Fitting a helical minibinder to a DUF7738 protein

A binder that covers a protein surface displaces water from polar and nonpolar groups alike, and must repay the cost with suitable contacts. The site considered here, on a DUF7738 domain-containing protein from Gammaproteobacteria, mixes hydroxyl, aliphatic and charged side chains. All structures and outcomes below are model predictions, so experiments might show different effects on binding.

Target sequence: MEFDKGSFSINGKNARIGATTAEWISALGTNYRYADPKSADMMIWDDLGIFVYTDLPRKDQVSSVAFAFHKNPTADLALPGTGQAIRPKRMFNGEVVIGSGRFNADMKIGDIPAASNMTFEVHCSSGIATCTTNRVDGSSRGYSIYFTVDEKRYDSVPYTIEISRAL

Starting binder, 80 residues: MTVREEVELEKLQYKALYLDAVQRGLQKAFGELESNDKEEHERIDKVFVKILKKGMKALDEYFDKELKRREAEAARTGRR

Folding the sequences together gives this model.
């Protein structure tokens, strides 16, 4: 999977962050589910290890895409009412490329600055199992990269990587 | 499954959903900040950690009351 200028190239098809859910279904296929059909704010491709969010202002537009590198035991709990977990059944098998950054299941959070040729900084929460990477220049333009981790330390590998449009 | 077991599972499900929501909120708040402002990151982090802890406590209290309500109902209907 390669991210370039807000778009992913998937089997010769492009899907853009900000594009419609229909465009993402065309790129990823029809074998998806909603985490909660009532809210329809999260779509999961269980066999690909990929999920997306749809946020305000429009629920028919994808605001972020995420890749599940490792099973997250907390997120395996089924949602009330649906019986479905909020993460994919199978893990994403591959690499996510963002500029000079290459992200895979084995990359430690603390190695991201060096692996991206110092393009990115990493900031981790002290009490919530998440980290984010921002551009060194402090720009909020374009996209942010988020990591969910099993620990709040920089020697952790991510459960997920998410690429999101800035608010 | 007993009433207690059902309530405990539901509580864990809502706690996981709450954690996910707080995580996403913090991720989005971090995404709006300049990367060089460590003090602002720490201030926002402390707020979200506090929000997480308060919400988890509120969920515990809600489901304690819910368990008592459902156990009383089960006693009237013959459920465990």
């Amino acid at each position: 999977m390669e991210f370039d200028k807000g778009s992913f190239s998937i089997n010769g098809k492009n899907a853009r962050i900000g594009a419609t859910t229909a465009e993402w279904i065309s790129a990823l296929g029809t074998n998806y589910r909603y985490a909660d059909p009532k809210s329809a704010d999260m779509m999961i491709w269980d066999d690909l290890g990929i999920f997306v969010y749809t946020d305000l202002p429009r629920k028919d537009q994808v605001s972020s895409v995420a890749f599940a590198f490792h099973k997250n035991p907390t997120a395996d709990l089924a949602l009330p009412g649906t019986g479905q977990a909020i993460r994919p059944k199978r893990m994403f098998n591959g690499e996510v490329v963002i500029g000079s950054g290459r992200f895979n299941a084995d990359m430690k959070i603390g190695d991201i600055p060096a692996a991206s040729n110092m393009t990115f900084e990493v900031h981790c929460s002290s009490g919530i199992a998440t980290c984010t990477t921002n551009r060194v220049d402090g720009s909020s333009r374009g996209y942010s990269i988020y990591f969910t981790v099993d620990e709040k330390r920089y020697d952790s590998v991510p459960y997920t990587i998410e690429i999101s449009r800035a608010l | 499954m007993t009433v207690r077991e059902e309530v405990e599972l539901e509580k864990l499900q809502y706690k996981a959903l709450y954690l996910d929501a707080v995580q996403r909120g913090l991720q989005k708040a971090f995404g709006e900040l300049e990367s060089n402002d460590k003090e602002e990151h720490e201030r926002i982090d402390k707020v979200f950690v506090k929000i997480l802890k308060k919400g988890m406590k509120a969920l515990d209290e809600y489901f304690d009351k819910e368990l008592k309500r459902r156990e009383a109902e089960a006693a009237r209907t013959g459920r465990r």

Each step mutates the reference, meaning the best design so far. Mutations always belong to the binder, which meets the target through two helices and their connecting loop.

Step 1 makes F30L/E32G in helix 1, where F30 rests on target T132 and E32 hydrogen-bonds to the backbone of target L167. Predicted binding is essentially unchanged, and the start remains the reference. Both replacements only graze the target, suggesting that the original contacts contribute little.

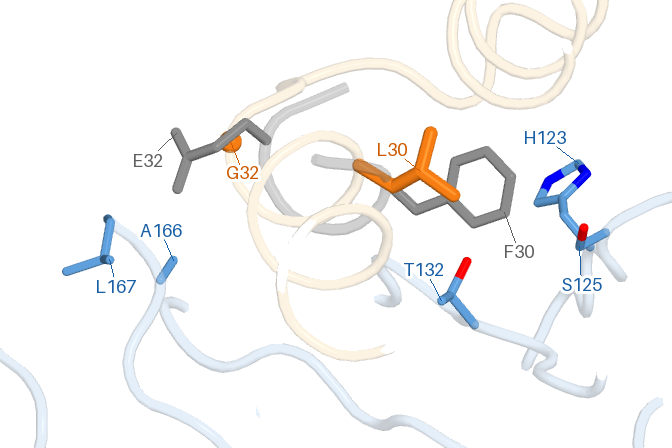
F30L/E32G near target T132 and L167, with old side chains gray, new ones orange and target residues blue. In every panel, a dashed line is a polar contact in that particular model; only those that persist from model to model count as bonds in the text.

Step 2 combines Q23L/N36D/F48K. Q23 in helix 1 contacts target I128 and hydrogen-bonds to the A129 backbone, while loop residue N36 brushes target E121 and F48 in helix 2 brushes I128. The combination is expected to hurt. No reliable bound arrangement emerges, so contacts cannot explain why.

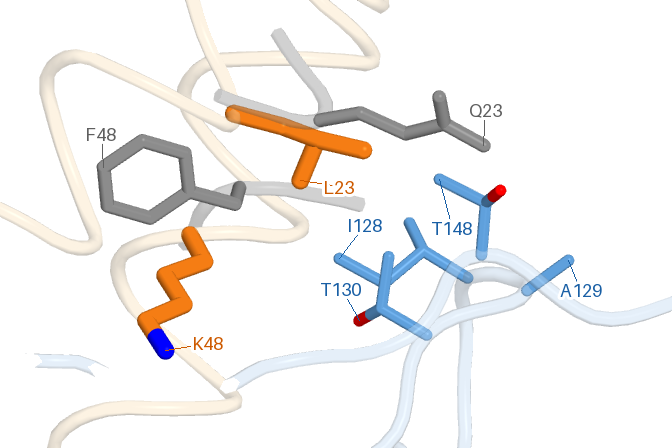
Q23L/F48K with target I128, A129 and T130.

In step 3, D20G/D45F replaces two aspartates. D20 in helix 1 touches target I86 and pairs with R87, and D45 in helix 2 hydrogen-bonds to target S125 and S126. This variant is expected to be a weaker binder. Its placement is uncertain, leaving the loss of those interactions only a plausible cause.

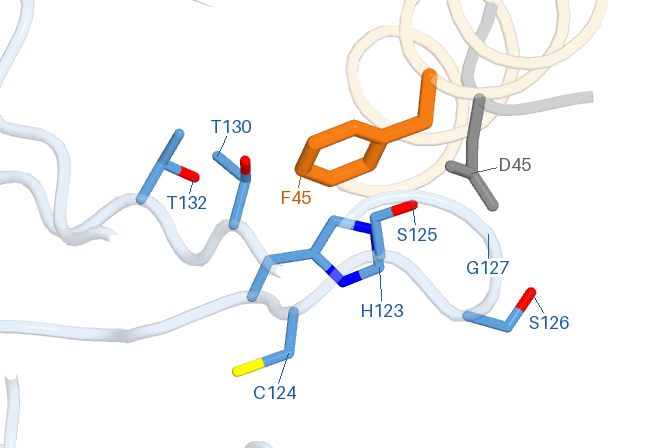
D45F beside target S125, S126 and G127.

Step 4 tries E10M/L17T/E34F. In helix 1, E10 skims target P80 and L17 lies against target L79, while loop residue E34 has no lasting partner. The mutations are predicted to destabilize the complex. Neither M10 nor T17 holds a contact, and F34 hardly reaches target R135. Losing leucine's nonpolar packing is a likely cost.

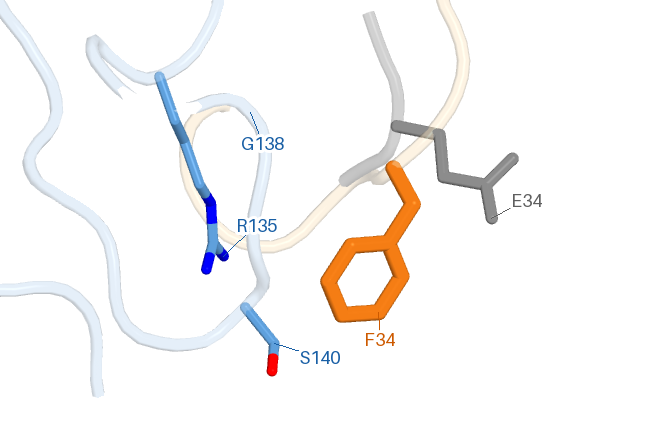
E34F near target R135, G138 and S140.

Step 5 introduces D20F/Q23E, replacing the aspartate paired with target R87 and the glutamine beside target I128. The pair is predicted to stabilize the complex greatly, and this design becomes the reference. F20 nestles among target T74, A75, A78 and I86, while E23 contacts target I128 and T130 and hydrogen-bonds to T148. Burying a ring among small and nonpolar groups may outweigh the lost salt bridge, and a carboxylate suits a threonine hydroxyl, but the two contributions cannot be separated here.

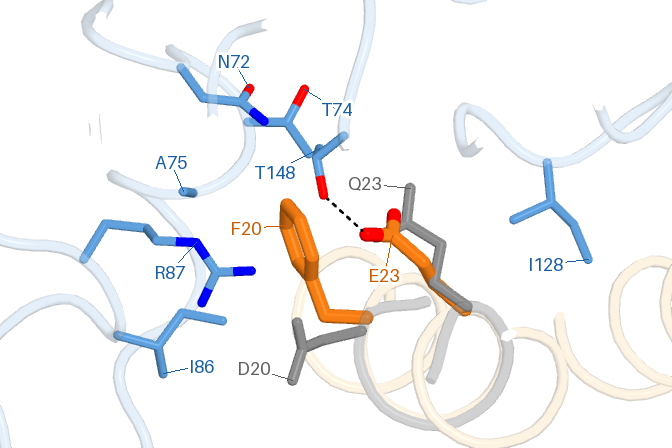
D20F/Q23E among target T74, A75, I86, I128 and T148.

Step 6, E23D/K28E, shortens the partner of target T148 and reverses a helix 1 charge paired with target D55. The result is expected to be a much weaker binder. D23 bonds to target T130 instead of T148, and the salt bridge disappears. Both shorter reach and charge mismatch may contribute.

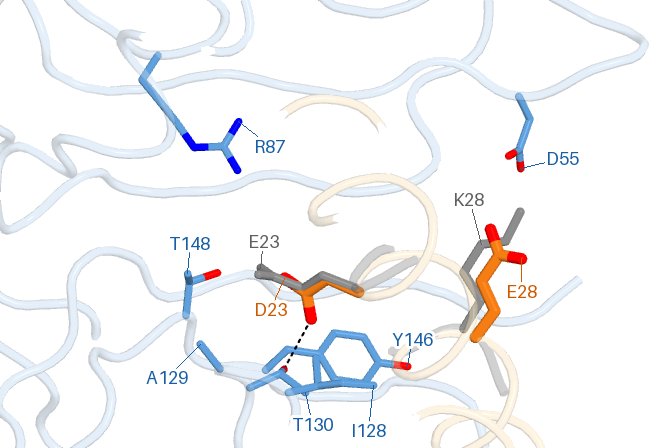
E23D/K28E with target D55, T130 and T148.

Step 7 makes F30W/E32R/H41Y. F30 touches target T132, E32 now lacks a steady partner, and H41 in helix 2 meets target H123 and hydrogen-bonds to N134. These mutations are expected to help, and all three pass into the new reference. W30 spreads across target S125, T130, C131 and T132, Y41 covers target H123, T132 and N134, and R32 only grazes target L167. The larger rings probably bury more of this surface, though no mutation is tested alone.

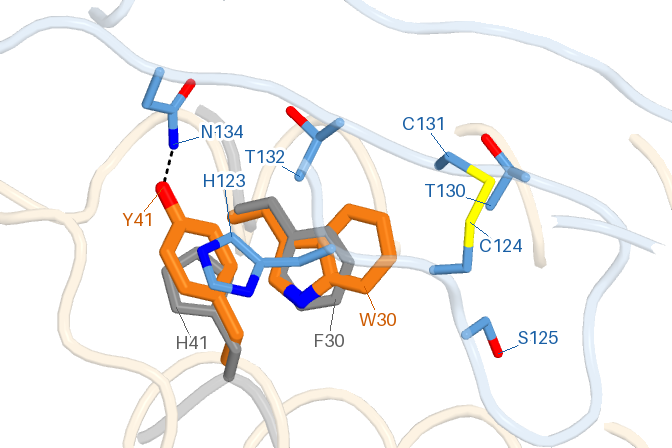
F30W/H41Y against target H123, T130, T132 and N134.

Step 8 tests L12W/E23F/R32Y. L12 in helix 1 and R32 lightly touch target L77 and L167, respectively, while E23 bonds to target T148. The set is predicted to destabilize the complex severely. W12 stays peripheral and Y32 settles on L167, but F23 loses T148 and binder F20 loses target I86. A phenyl ring cannot replace the carboxylate's hydrogen bond, which may account for part of the decline.

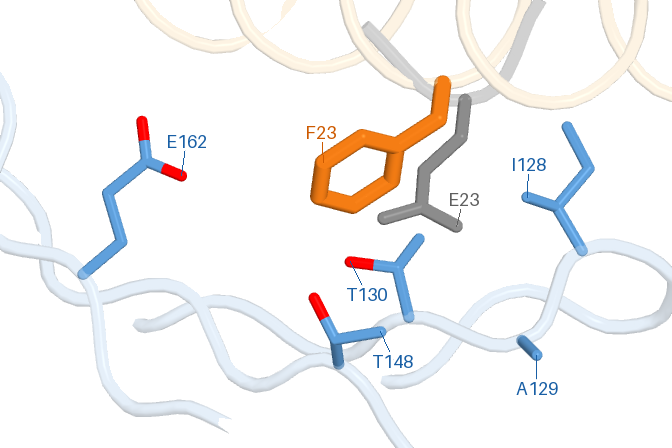
E23F near target I128, T130 and T148.

In step 9, Q13F/L26A/F48M alters Q13, at the edge of target residues 77 to 79, and two neighbors of target I128: L26 in helix 1 and the more loosely placed F48. This is expected to hurt considerably. F13 gains target A78, L79 and P80, but binder A16 and L17 lose A78, and A26 scarcely reaches I128. The new packing apparently fails to repay the old.

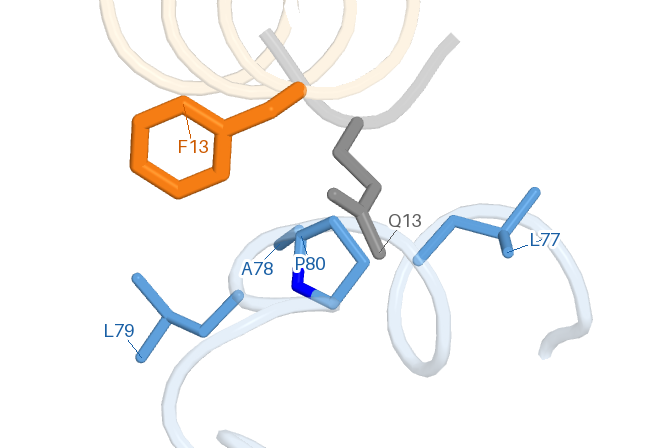
Q13F beside target L77, A78, L79 and P80.

Step 10 applies L26E/R32K/K38R. L26 covers target I128, R32 skims target L167, and K38 in helix 2 leans on target H123. A far weaker binder is expected. All three replacements make only glancing contacts, and binder E23 and Q27 lose their hydrogen bonds to target T148 and T130. An extra carboxylate near both E23 and a nonpolar surface may unsettle this region.

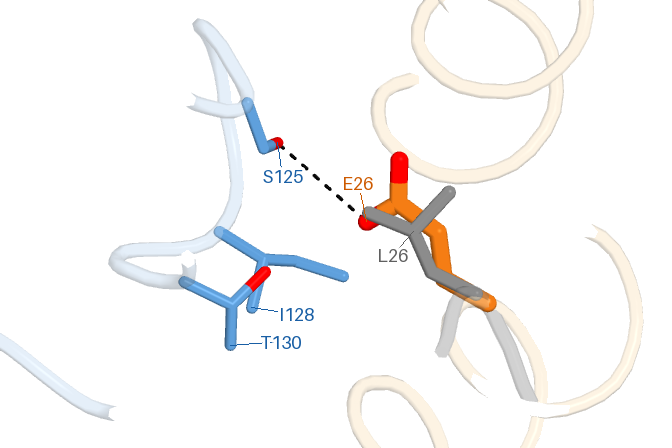
L26E with target S125, I128 and T130.

Step 11 makes L19Q/F20E/N36D. L19 in helix 1 brushes target T74, F20 fills the adjacent patch, and N36 rests on target N134. The changes are expected to hurt. E20 pairs with target R87 and hydrogen-bonds to Y53 but gives up T74, A75 and A78, while D36 approaches the like-charged target E121. Polar bonds at position 20 seem a poor exchange for aromatic packing.

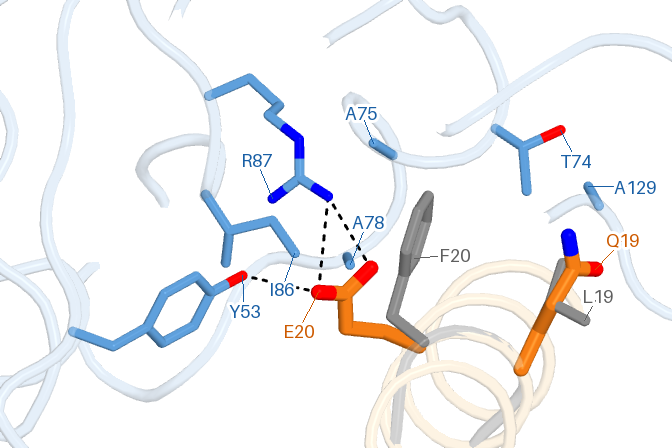
L19Q/F20E among target Y53, T74, I86 and R87.

Step 12, E23Q/W30L, neutralizes the partner of target T148 and removes the ring spanning target S125 and T130 to T132. The pair is predicted to destabilize the complex. Q23 keeps the hydrogen bond, whereas L30 makes little contact. Lost tryptophan packing is a likely explanation, although the charge may matter too.

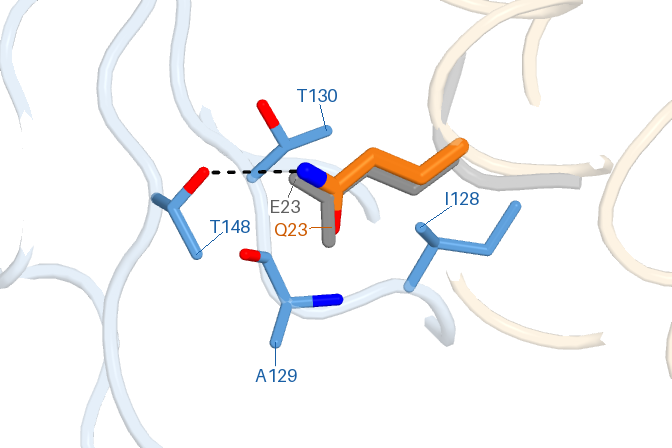
E23Q beside target I128, T130 and T148.

Step 13 combines R24K/L26Y/V49T. R24 in helix 1 bridges target D55 and E162, bonds to S64 and lies on Y53. L26 meets target I128, and V49 in helix 2 covers target G127 and I128. This design is expected to be a much weaker binder. K24 loses D55 and S64, and T49 loses I128. Y26 spreads onto target S125 and T130 as binder W30 leaves them, suggesting that the rings compete for space.

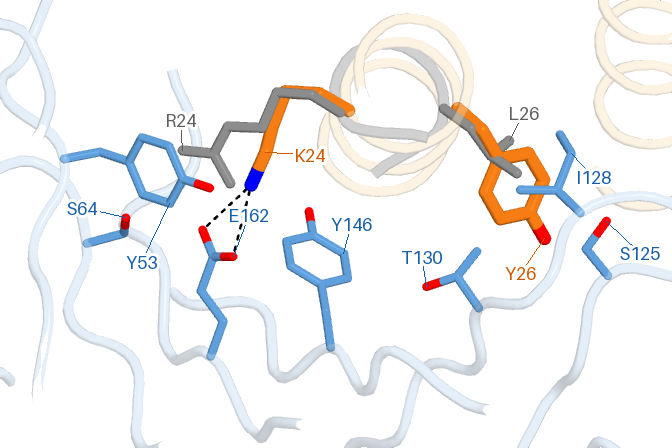
R24K/L26Y with target Y53, S64, I128 and E162.

In step 14, E23R/Y41N replaces the glutamate bonded to target T148 and the ring over target H123, T132 and N134. It is predicted to destabilize the complex strongly. The binder shifts, R23 retains only target I128, and N41 hardly meets H123. Weakening two anchors at once probably explains the movement.

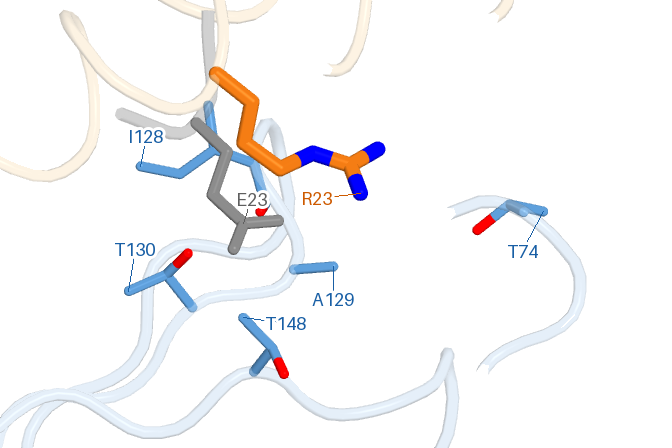
E23R near target I128, T130 and T148.

Step 15 tries L19M/N36D/E39A. L19 grazes target T74, N36 contacts target N134, and E39 in helix 2 has no steady partner. The set is expected neither to help nor to hurt appreciably, so the reference stands. M19 settles on T74, D36 lies against target E121 despite their like charges, and A39 stays free. These positions appear tolerant, which points toward the mutations accompanying N36D in steps 2 and 11.

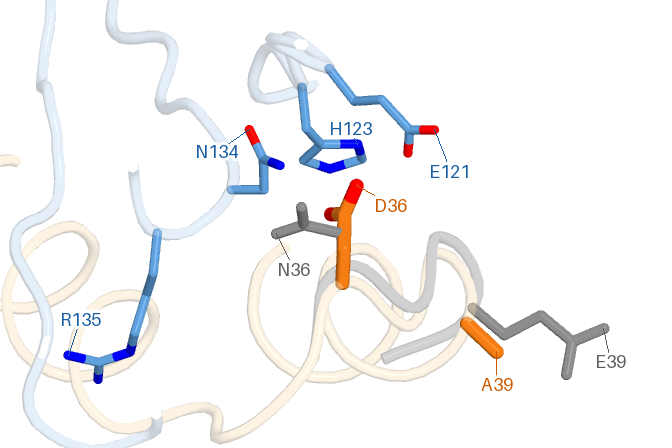
N36D/E39A near target E121, H123 and N134.

Step 16 makes D45H/V49S, where D45 hydrogen-bonds to target S125 and S126 and V49 covers target G127 and I128. The pair is expected to hurt greatly. H45 bonds to target T130 instead of the serines, and S49 makes only faint contact. Helix 2 probably loses both its polar and its nonpolar grip on this target loop.

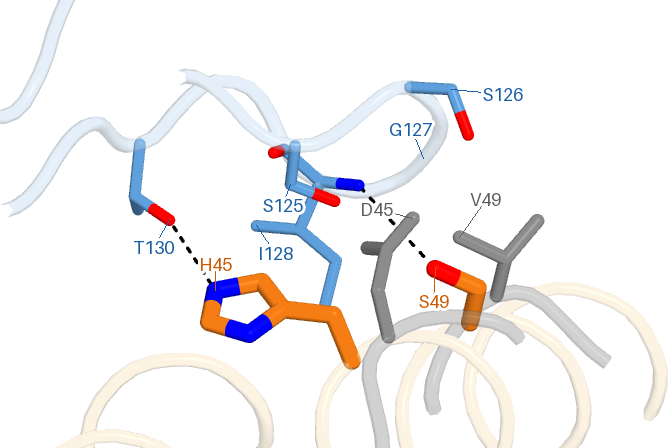
D45H/V49S along target S125, S126, G127 and I128.

The best design is the reference from step 7, carrying D20F/Q23E/F30W/E32R/H41Y. It is expected to be a much stronger binder than the start, and its interface is modelled with confidence.

Final sequence: MTVREEVELEKLQYKALYLFAVERGLQKAWGRLESNDKEEYERIDKVFVKILKKGMKALDEYFDKELKRREAEAARTGRR

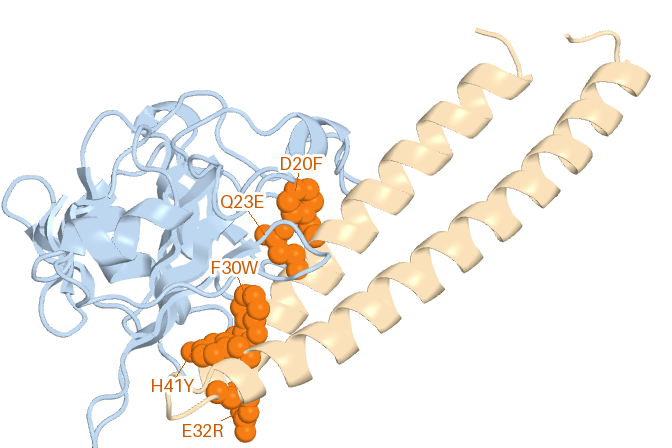
The final complex, with the target pale blue, the binder pale orange and side chains that differ from the start as orange spheres.

For this target, the predictions favor aromatic packing on either side of a polar center. On the binder, that means phenylalanine at 20, tryptophan at 30 and tyrosine at 41, with glutamate at 23 reaching target T148. They also favor keeping binder R24 and K28 opposite the target's acids, Q27 beside target T130, D45 at the serine loop, and nonpolar side chains at 17, 26 and 49. Binder positions 19, 32, 36 and 39 appear more permissive.

Because the mutations come in groups, these assignments remain inferences. The predictions disfavor designs with a shorter, hydrophobic or positive residue at 23, an acid in place of the ring at 20, or a small, charged or aromatic replacement for L26. They likewise disfavor gaining peripheral contacts at the expense of the packing around target A78 and I128.